Reshaping a small helical binder for FliS

The starting design is a 67-residue minibinder that rests against helices of FliS, a bacterial flagellar secretion chaperone.

Target sequence: MMAATNHKQFDAYKNTEISTANQGKLIIMLYDGAIRFLRLAVENMDPRSYDVVNTNIIKAQDIITELMLSLNMEEGGEIAENLFNIYAYLKKRLLEANIAKDVATVDEVLKLLGDLRSAWEEVSQKEAGRPQAAATELRSQGASFSIQG

Starting binder: SERERRERYKRLFQSFSPEDQRNFYNYVEQAAENGDPRAIAIVDAVEAGDPEAEGALMEYVMSAIRQ

The predicted pose of the binder on its target:
């Protein structure tokens, strides 16, 4: 009997489940990328390096756009709508920060992205990996973070 | 255009750390091992040194997130 072969097939099957659960991990990696770009923008907030600021803010906005496009607005209901509004708000604030070269506004976005990242991480650790479960958790934290107007 | 979109994804992929790039590739490689034809084609393109492979890889990752 090829018990070792069956074990490897079982491990590949488990890796498939880990890969499916890793959808949340991919989302967290996008957040980390956006956060990294914005930190670079803050670090280079000087008239001699505004080209670096522009480039990195735009890269972060591009990641946020991809996150918005990933939302299932038809199946996600209010939770998906709330995330969409949060992402739209973040892109708007980043546009304003880039025009004004305002570190404080970038820092505001960094804090909100960090909070959203933590919510995704919590959902991922609960092994749901379900977009709806993640949206529910973020809705709860989003209500706490409410867009200050 | 599709060429512009693919080039944008290539630049996005290249902007990530080497560790993140490896993790994206590992995700696609696992899907290829599970028989996904699109993932297989991407892994083959990466191994062949195809200049379009990184854009295709990042595009695959983004489509997986949409699911």
């Amino acid at each position: 009997m090829m018990a070792a072969t069956n074990h490897k097939q079982f491990d590949a099957y488990k890796n498939t489940e880990i890969s499916t659960a890793n959808q949340g991990k991919l989302i967290i990696m996008l957040y980390d990328g956006a956060i990294r770009f914005l930190r670079l923008a803050v670090e280079n907030m000087d008239p001699r390096s505004y080209d670096v600021v522009n480039t990195n803010i735009i890269k972060a906005q591009d990641i946020i756009t991809e996150l918005m496009l990933s939302l299932n607005m038809e199946e996600g209901g209010e939770i998906a709508e709330n995330l969409f509004n949060i992402y739209a708000y973040l892109k708007k604030r980043l546009l304003e920060a880039n025009i004004a070269k305002d570190v404080a506004t970038v820092d505001e976005v960094l804090k909100l992205l960090g909070d959203l990242r933590s919510a995704w991480e919590e959902v991922s650790q609960k092994e749901a990996g379900r977009p709806q479960a993640a949206a529910t958790e973020l809705r709860s934290q989003g209500a706490s973070f409410s867009i200050q107007g | 255009s599709e060429r512009e979109r693919r080039e944008r994804y290539k630049r996005l992929f290249q902007s990530f750390s080497p560790e993140d790039q490896r993790n994206f590739y590992n995700y696609v490689e696992q899907a290829a091992e599970n028989g996904d034809p699109r993932a297989i084609a991407i892994v083959d393109a990466v191994e062949a040194g195809d200049p379009e492979a990184e854009g295709a890889l990042m595009e695959y990752v983004m489509s997986a997130i949409r699911q």

The binder's F16, F24, Y27, V61, M62 and I65 cover a hydrophobic patch formed by the target's L26, I27, M29, L30 and I63. Binder R8 and D20 form salt bridges with target E66 and R36, respectively. Every structure here, and every gain, loss or lack of change, is a computed estimate rather than a measurement. Each trial makes substitutions in the incumbent, the best binder so far.

What comes of changing R to E at position 8 and D to N at position 20? The modelled interaction gets much weaker, and no reliable pose emerges. The first substitution puts a negative charge where the binder paired with target E66, and the second removes the charge that paired with target R36. Either could explain the loss.

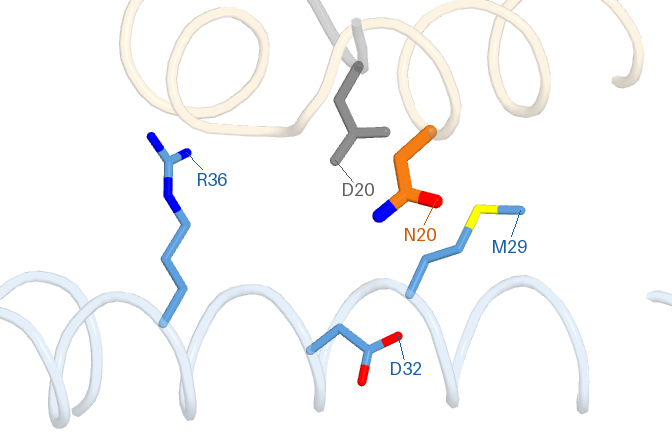
D to N at binder position 20 near target M29, D32 and R36, with the old side chain gray, the new one orange and target residues blue. Each close-up shows one of several predicted models, with close polar atoms joined by dashes; some don't hold up in repeat predictions, and the text doesn't count them.

How about Y to F at position 27 with M to N at position 62? Binding is predicted to weaken sharply, leaving the binder's placement uncertain. Y27 lay against target L26, and M62 against target L30 and E66. Phenylalanine keeps the ring, so the short, polar asparagine seems the likelier culprit.

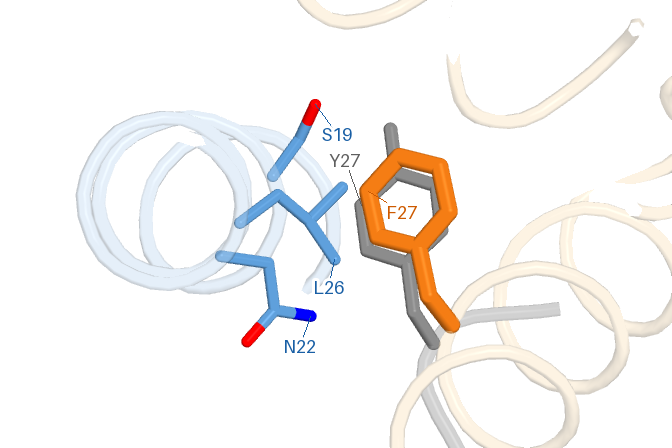
Y to F at binder position 27, with target S19, N22 and L26.

What does N to G at position 34 do alongside R to K at position 66? The modelled interaction stays about the same, and the incumbent remains. Binder N34 only grazed target A12, and glycine makes no lasting contact. Lysine keeps arginine's positive charge and its contact with target S70.

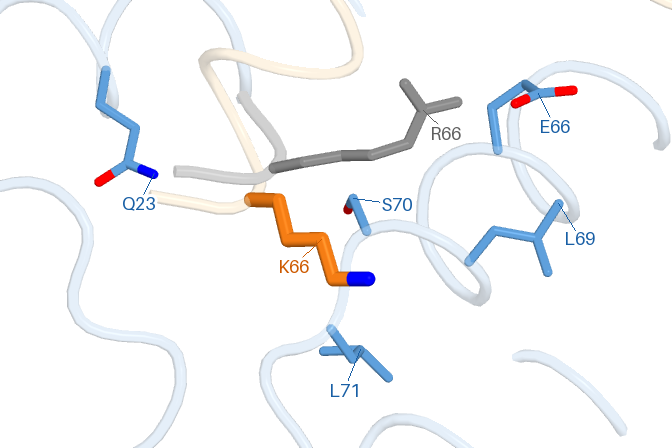
R to K at binder position 66, with target E66, L69 and S70.

What if Y becomes R at position 9 and F becomes R at position 24? The pair is predicted to weaken binding greatly, with no dependable pose. Y9 leaned on target E66, while F24 covered target L26 and M29. Burying a charge against those greasy side chains is probably costly, though position 9 may share the blame.

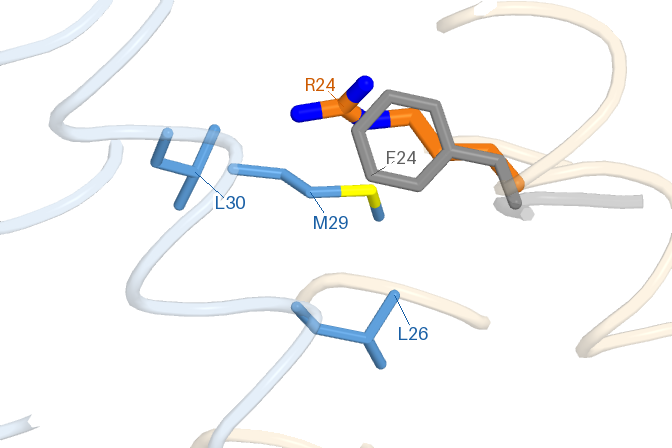
F to R at binder position 24, with target L26, M29 and L30.

How does the binder take V to L at position 61, I to Y at position 65 and Q to S at position 67? The modelled interaction becomes far weaker, and the pose is unresolved. Q67 was peripheral, but V61 touched target L26 and I65 nestled among target L26, I27 and L30. Larger side chains may crowd this patch.

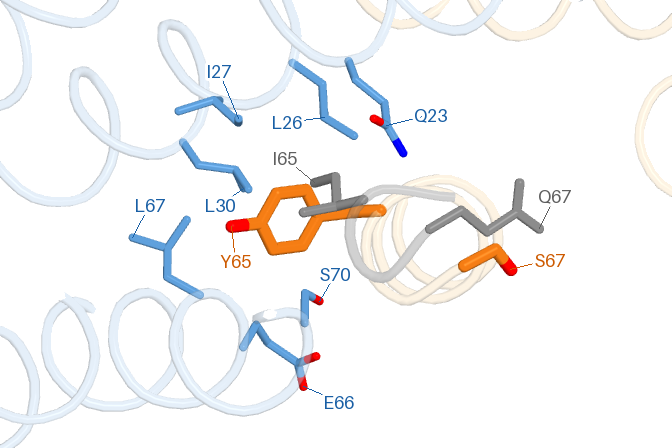
I to Y at binder position 65 and Q to S at 67, with target Q23, L26, I27, L30 and S70.

What follows from S to A at position 17, Y to F at position 60 and R to K at position 66? The modelled interaction gets stronger, and all three enter the incumbent. Neither A17 nor F60 steadily touches the target, K66 still meets target S70, and binder Y9 slips away from target E66. These contacts do not explain the gain.

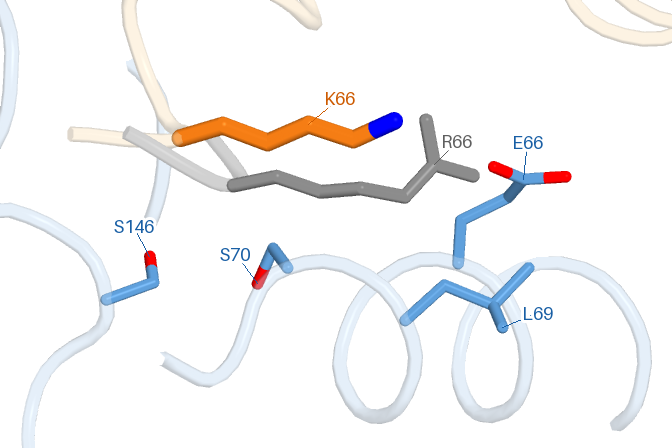
R to K at binder position 66, with target E66, L69 and S70.

What happens with F to L at position 16 and D to T at position 20? Together they are predicted to weaken binding. F16 touched target L30, G33 and I63, whereas leucine finds no steady partner in the shifted pose. Threonine gives up the salt bridge to target R36 and only brushes target M29. Added contacts from binder Y9 and F24 apparently fail to compensate.

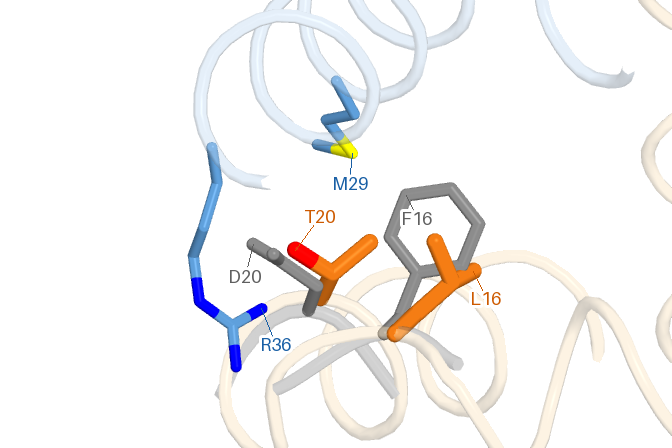
F to L at binder position 16 and D to T at 20, with target M29 and R36 and the old binder laid onto the new pose.

Where do Y to L at position 9 and V to M at position 61 lead? To a weaker modelled interaction. L9 settles against target E66 and M61 still touches target L26, but the binder moves. Despite a new salt bridge from its R5 to target E66, its I65 loses target L30 and its K66 loses target S70. The longer methionine may be nudging their helix aside.

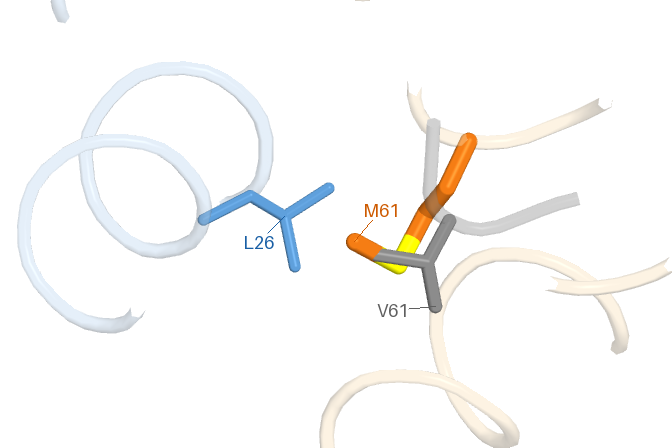
V to M at binder position 61, with target L26.

What about Y to L at position 27 and I to V at position 65? Predicted binding falls steeply. The pose shifts, yet L27 still meets target N22 and L26, and V65 still meets target L26, I27 and L30. Smaller side chains may fill the space less well, but the contacts alone do not account for so large a loss.

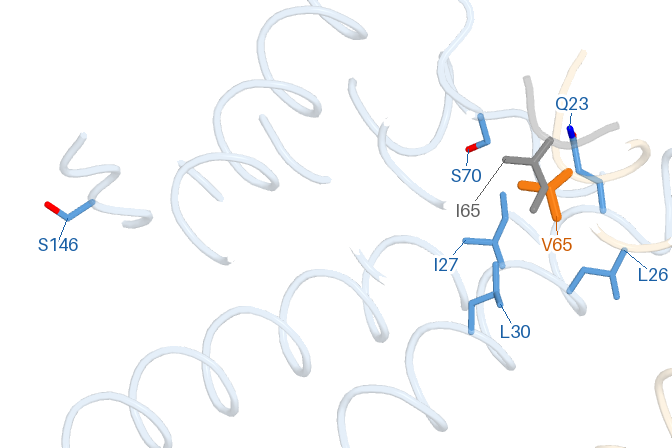
I to V at binder position 65, with target Q23, L26, I27 and L30.

What is the effect of L to V at position 12 and Q to N at position 67? The modelled interaction gets much weaker, with no trustworthy placement. Binder L12 lay against target E66, while Q67 hardly reached target Q23. Valine is shorter and less comfortable in a helix, making position 12 the more plausible cause.

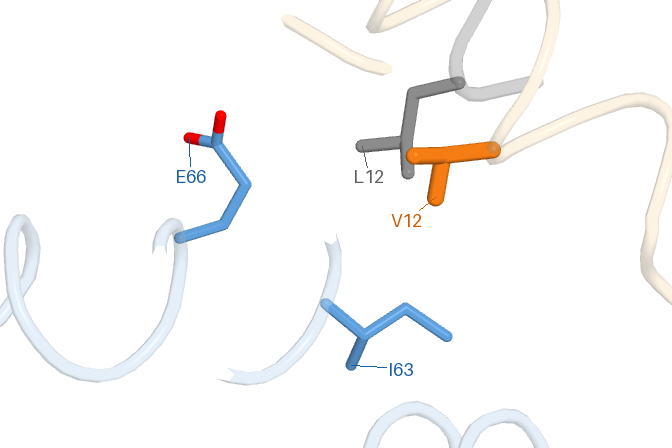
L to V at binder position 12, with target I63 and E66.

And L to F at position 12 with A to M at position 64? This pair is predicted to strengthen binding and joins the incumbent. F12 keeps the contact with target E66 and adds target I63. M64 rests on target L26, which alanine scarcely reached. Both extend hydrophobic coverage, so either or both may supply the gain.

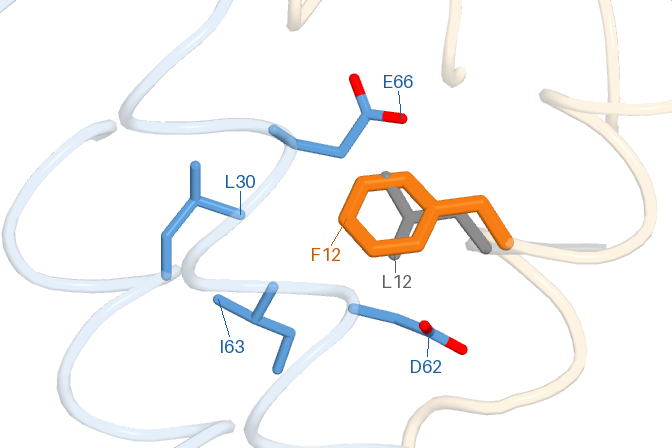
L to F at binder position 12, with target L30, D62, I63 and E66.

How do F to Y at position 16 and D to R at position 20 fare? The modelled interaction weakens drastically, and the pose becomes uncertain. Tyrosine brings a hydroxyl to a loop position that faced target L30 and I63. Arginine replaces the partner of target R36 with a like charge, which probably repels it.

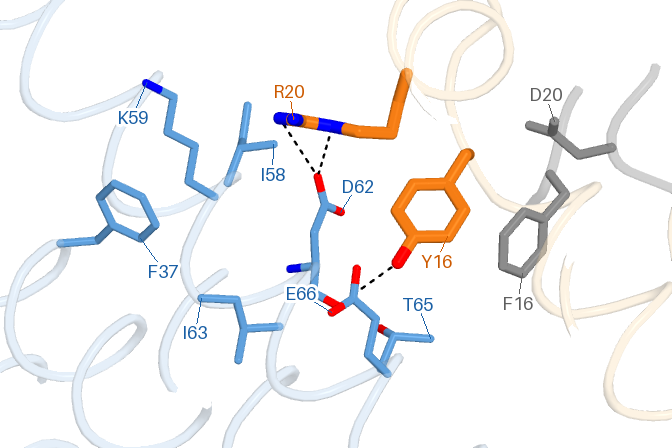
F to Y at binder position 16 and D to R at 20, with target F37, K59, D62, I63 and E66.

What if that loop takes F to E at position 16 and A to I at position 17? Binding is predicted to be far weaker, again without a credible pose. Glutamate is a poor chemical match for target L30 and I63. Isoleucine also adds bulk where alanine just skimmed target R36 and F37.

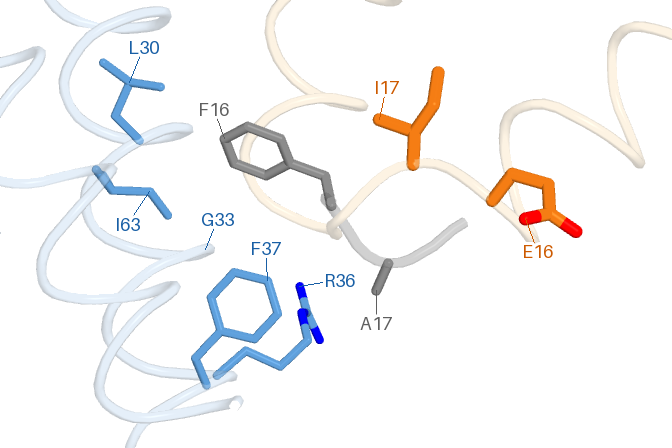
F to E at binder position 16 and A to I at 17, laid onto the earlier pose, with target L30, G33, R36, F37 and I63.

What results from Y to R at position 9 and E to D at position 19? The modelled interaction gets much weaker. R9 gains a salt bridge to target E66, but the shorter D19 loses the one that E19 makes with target R36 in the incumbent. The trade suggests that salt bridges are not interchangeable, although neither substitution is isolated.

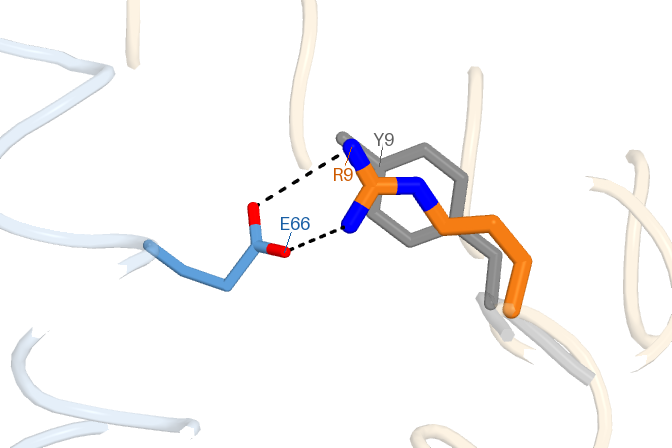
Y to R at binder position 9, with target E66 and the old binder laid onto the new pose.

What about F to N at position 12, A to Q at position 17 and M to T at position 58? These are predicted to weaken binding severely, and no clear pose remains. A17 and M58 made only glancing contacts. Losing the F12 ring from target I63 and E66 is the most obvious suspect.

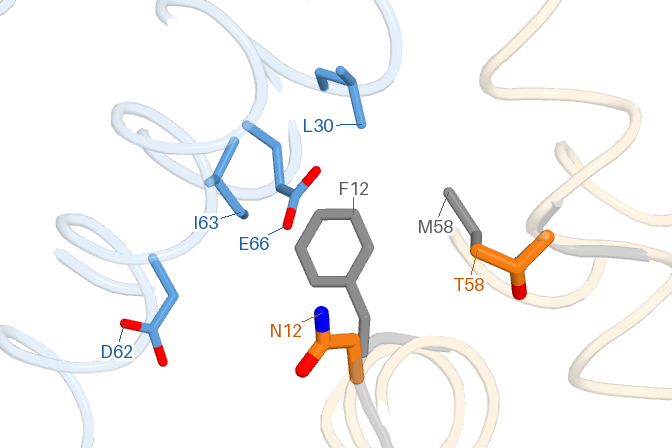
F to N at binder position 12 and M to T at 58, laid onto the earlier pose, with target L30, D62, I63 and E66.

How does the interface respond to M to H at position 62 and I to S at position 65? The modelled interaction becomes far weaker. In a shifted pose, H62 hydrogen bonds to target E66 and touches target L69, but leaves target L30. Of isoleucine's partners, serine keeps only target L26. Binder F16 also loses target L30, so new polar contacts seem a poor exchange for hydrophobic burial.

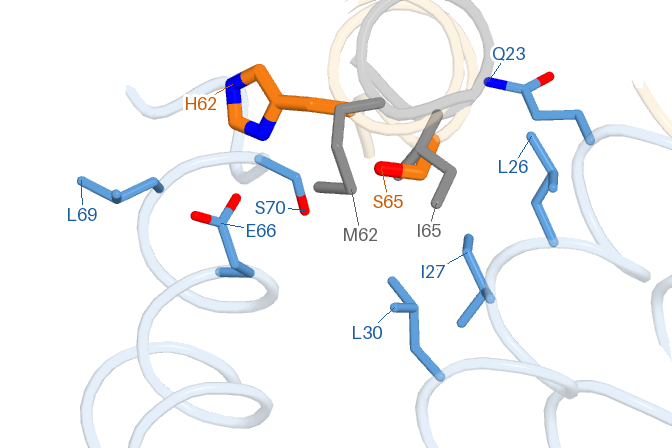
I to S at binder position 65 and M to H at 62, with target L26, I27, L30, E66 and L69.

What comes of Y to F at position 27 with S to E at position 63? The modelled interaction gets stronger, and both are kept. F27 holds the same contacts with target N22 and L26, binder position 63 still has no steady partner, and binder F16 loses target L30. The contacts leave the gain unexplained, but it supports suspecting the asparagine at position 62 in the second trial.

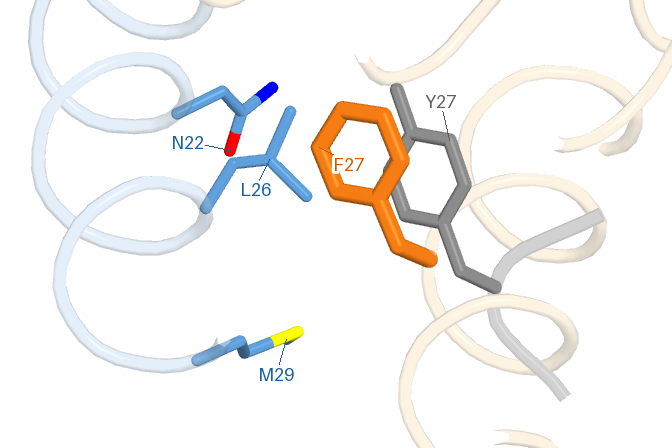
Y to F at binder position 27, with target N22, L26 and M29.

What happens with F to L at position 16 and M to L at position 64? They are predicted to strengthen binding, and both are carried forward. L16 keeps target I63 but loses target G33, and L64 stays on target L26. Binder F12 now reaches target L30 and binder F24 gains target L26, suggesting a snugger hydrophobic fit. Leucine at 16 was part of an earlier loss, but that design lacked D20 and F12.

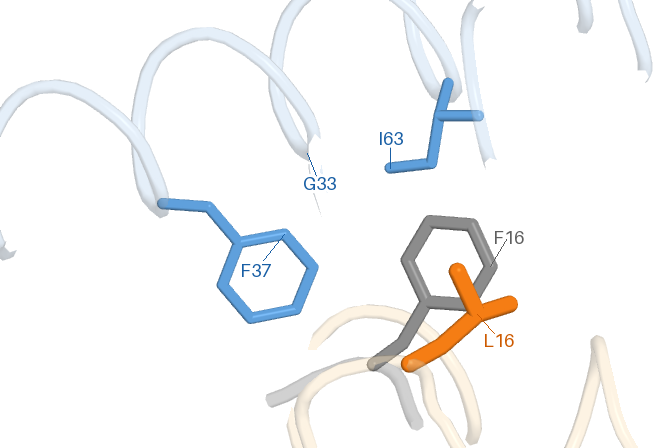
F to L at binder position 16, with target G33, F37 and I63.

This incumbent is the best design overall, with a confidently modelled interface and much stronger predicted binding than the start. Its new residues are F12, L16, A17, F27, F60, E63, L64 and K66.

Final binder: SERERRERYKRFFQSLAPEDQRNFYNFVEQAAENGDPRAIAIVDAVEAGDPEAEGALMEFVMELIKQ

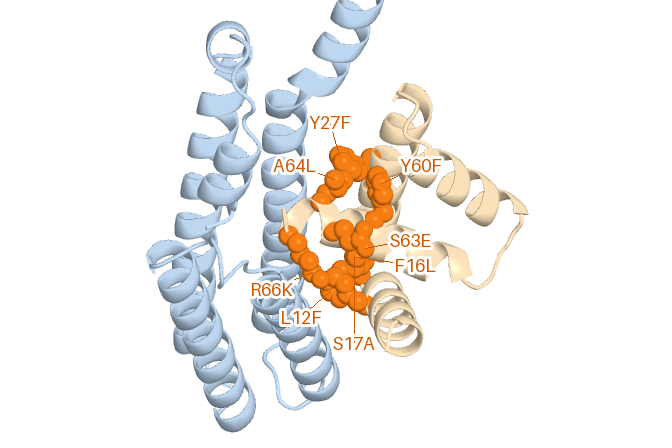
The final complex, with the target pale blue, the binder pale orange and side chains that differ from the start as orange spheres.

The predictions favor close hydrophobic coverage of the target's L26, I27, M29, L30 and I63. On the binder, that means aromatic rings at 12, 24 and 27, leucine or phenylalanine at 16, leucine or methionine at 64, and keeping V61, M62 and I65, whose backbone also hydrogen bonds to target Q23. At the rim, they favor keeping binder R8 opposite target E66, and binder E19 and D20 near target R36. Since substitutions always came in groups, the cautions are inferences: avoid polar or charged side chains on the hydrophobic patch, size changes at binder positions 61 and 65, and removing or reversing those rim charges.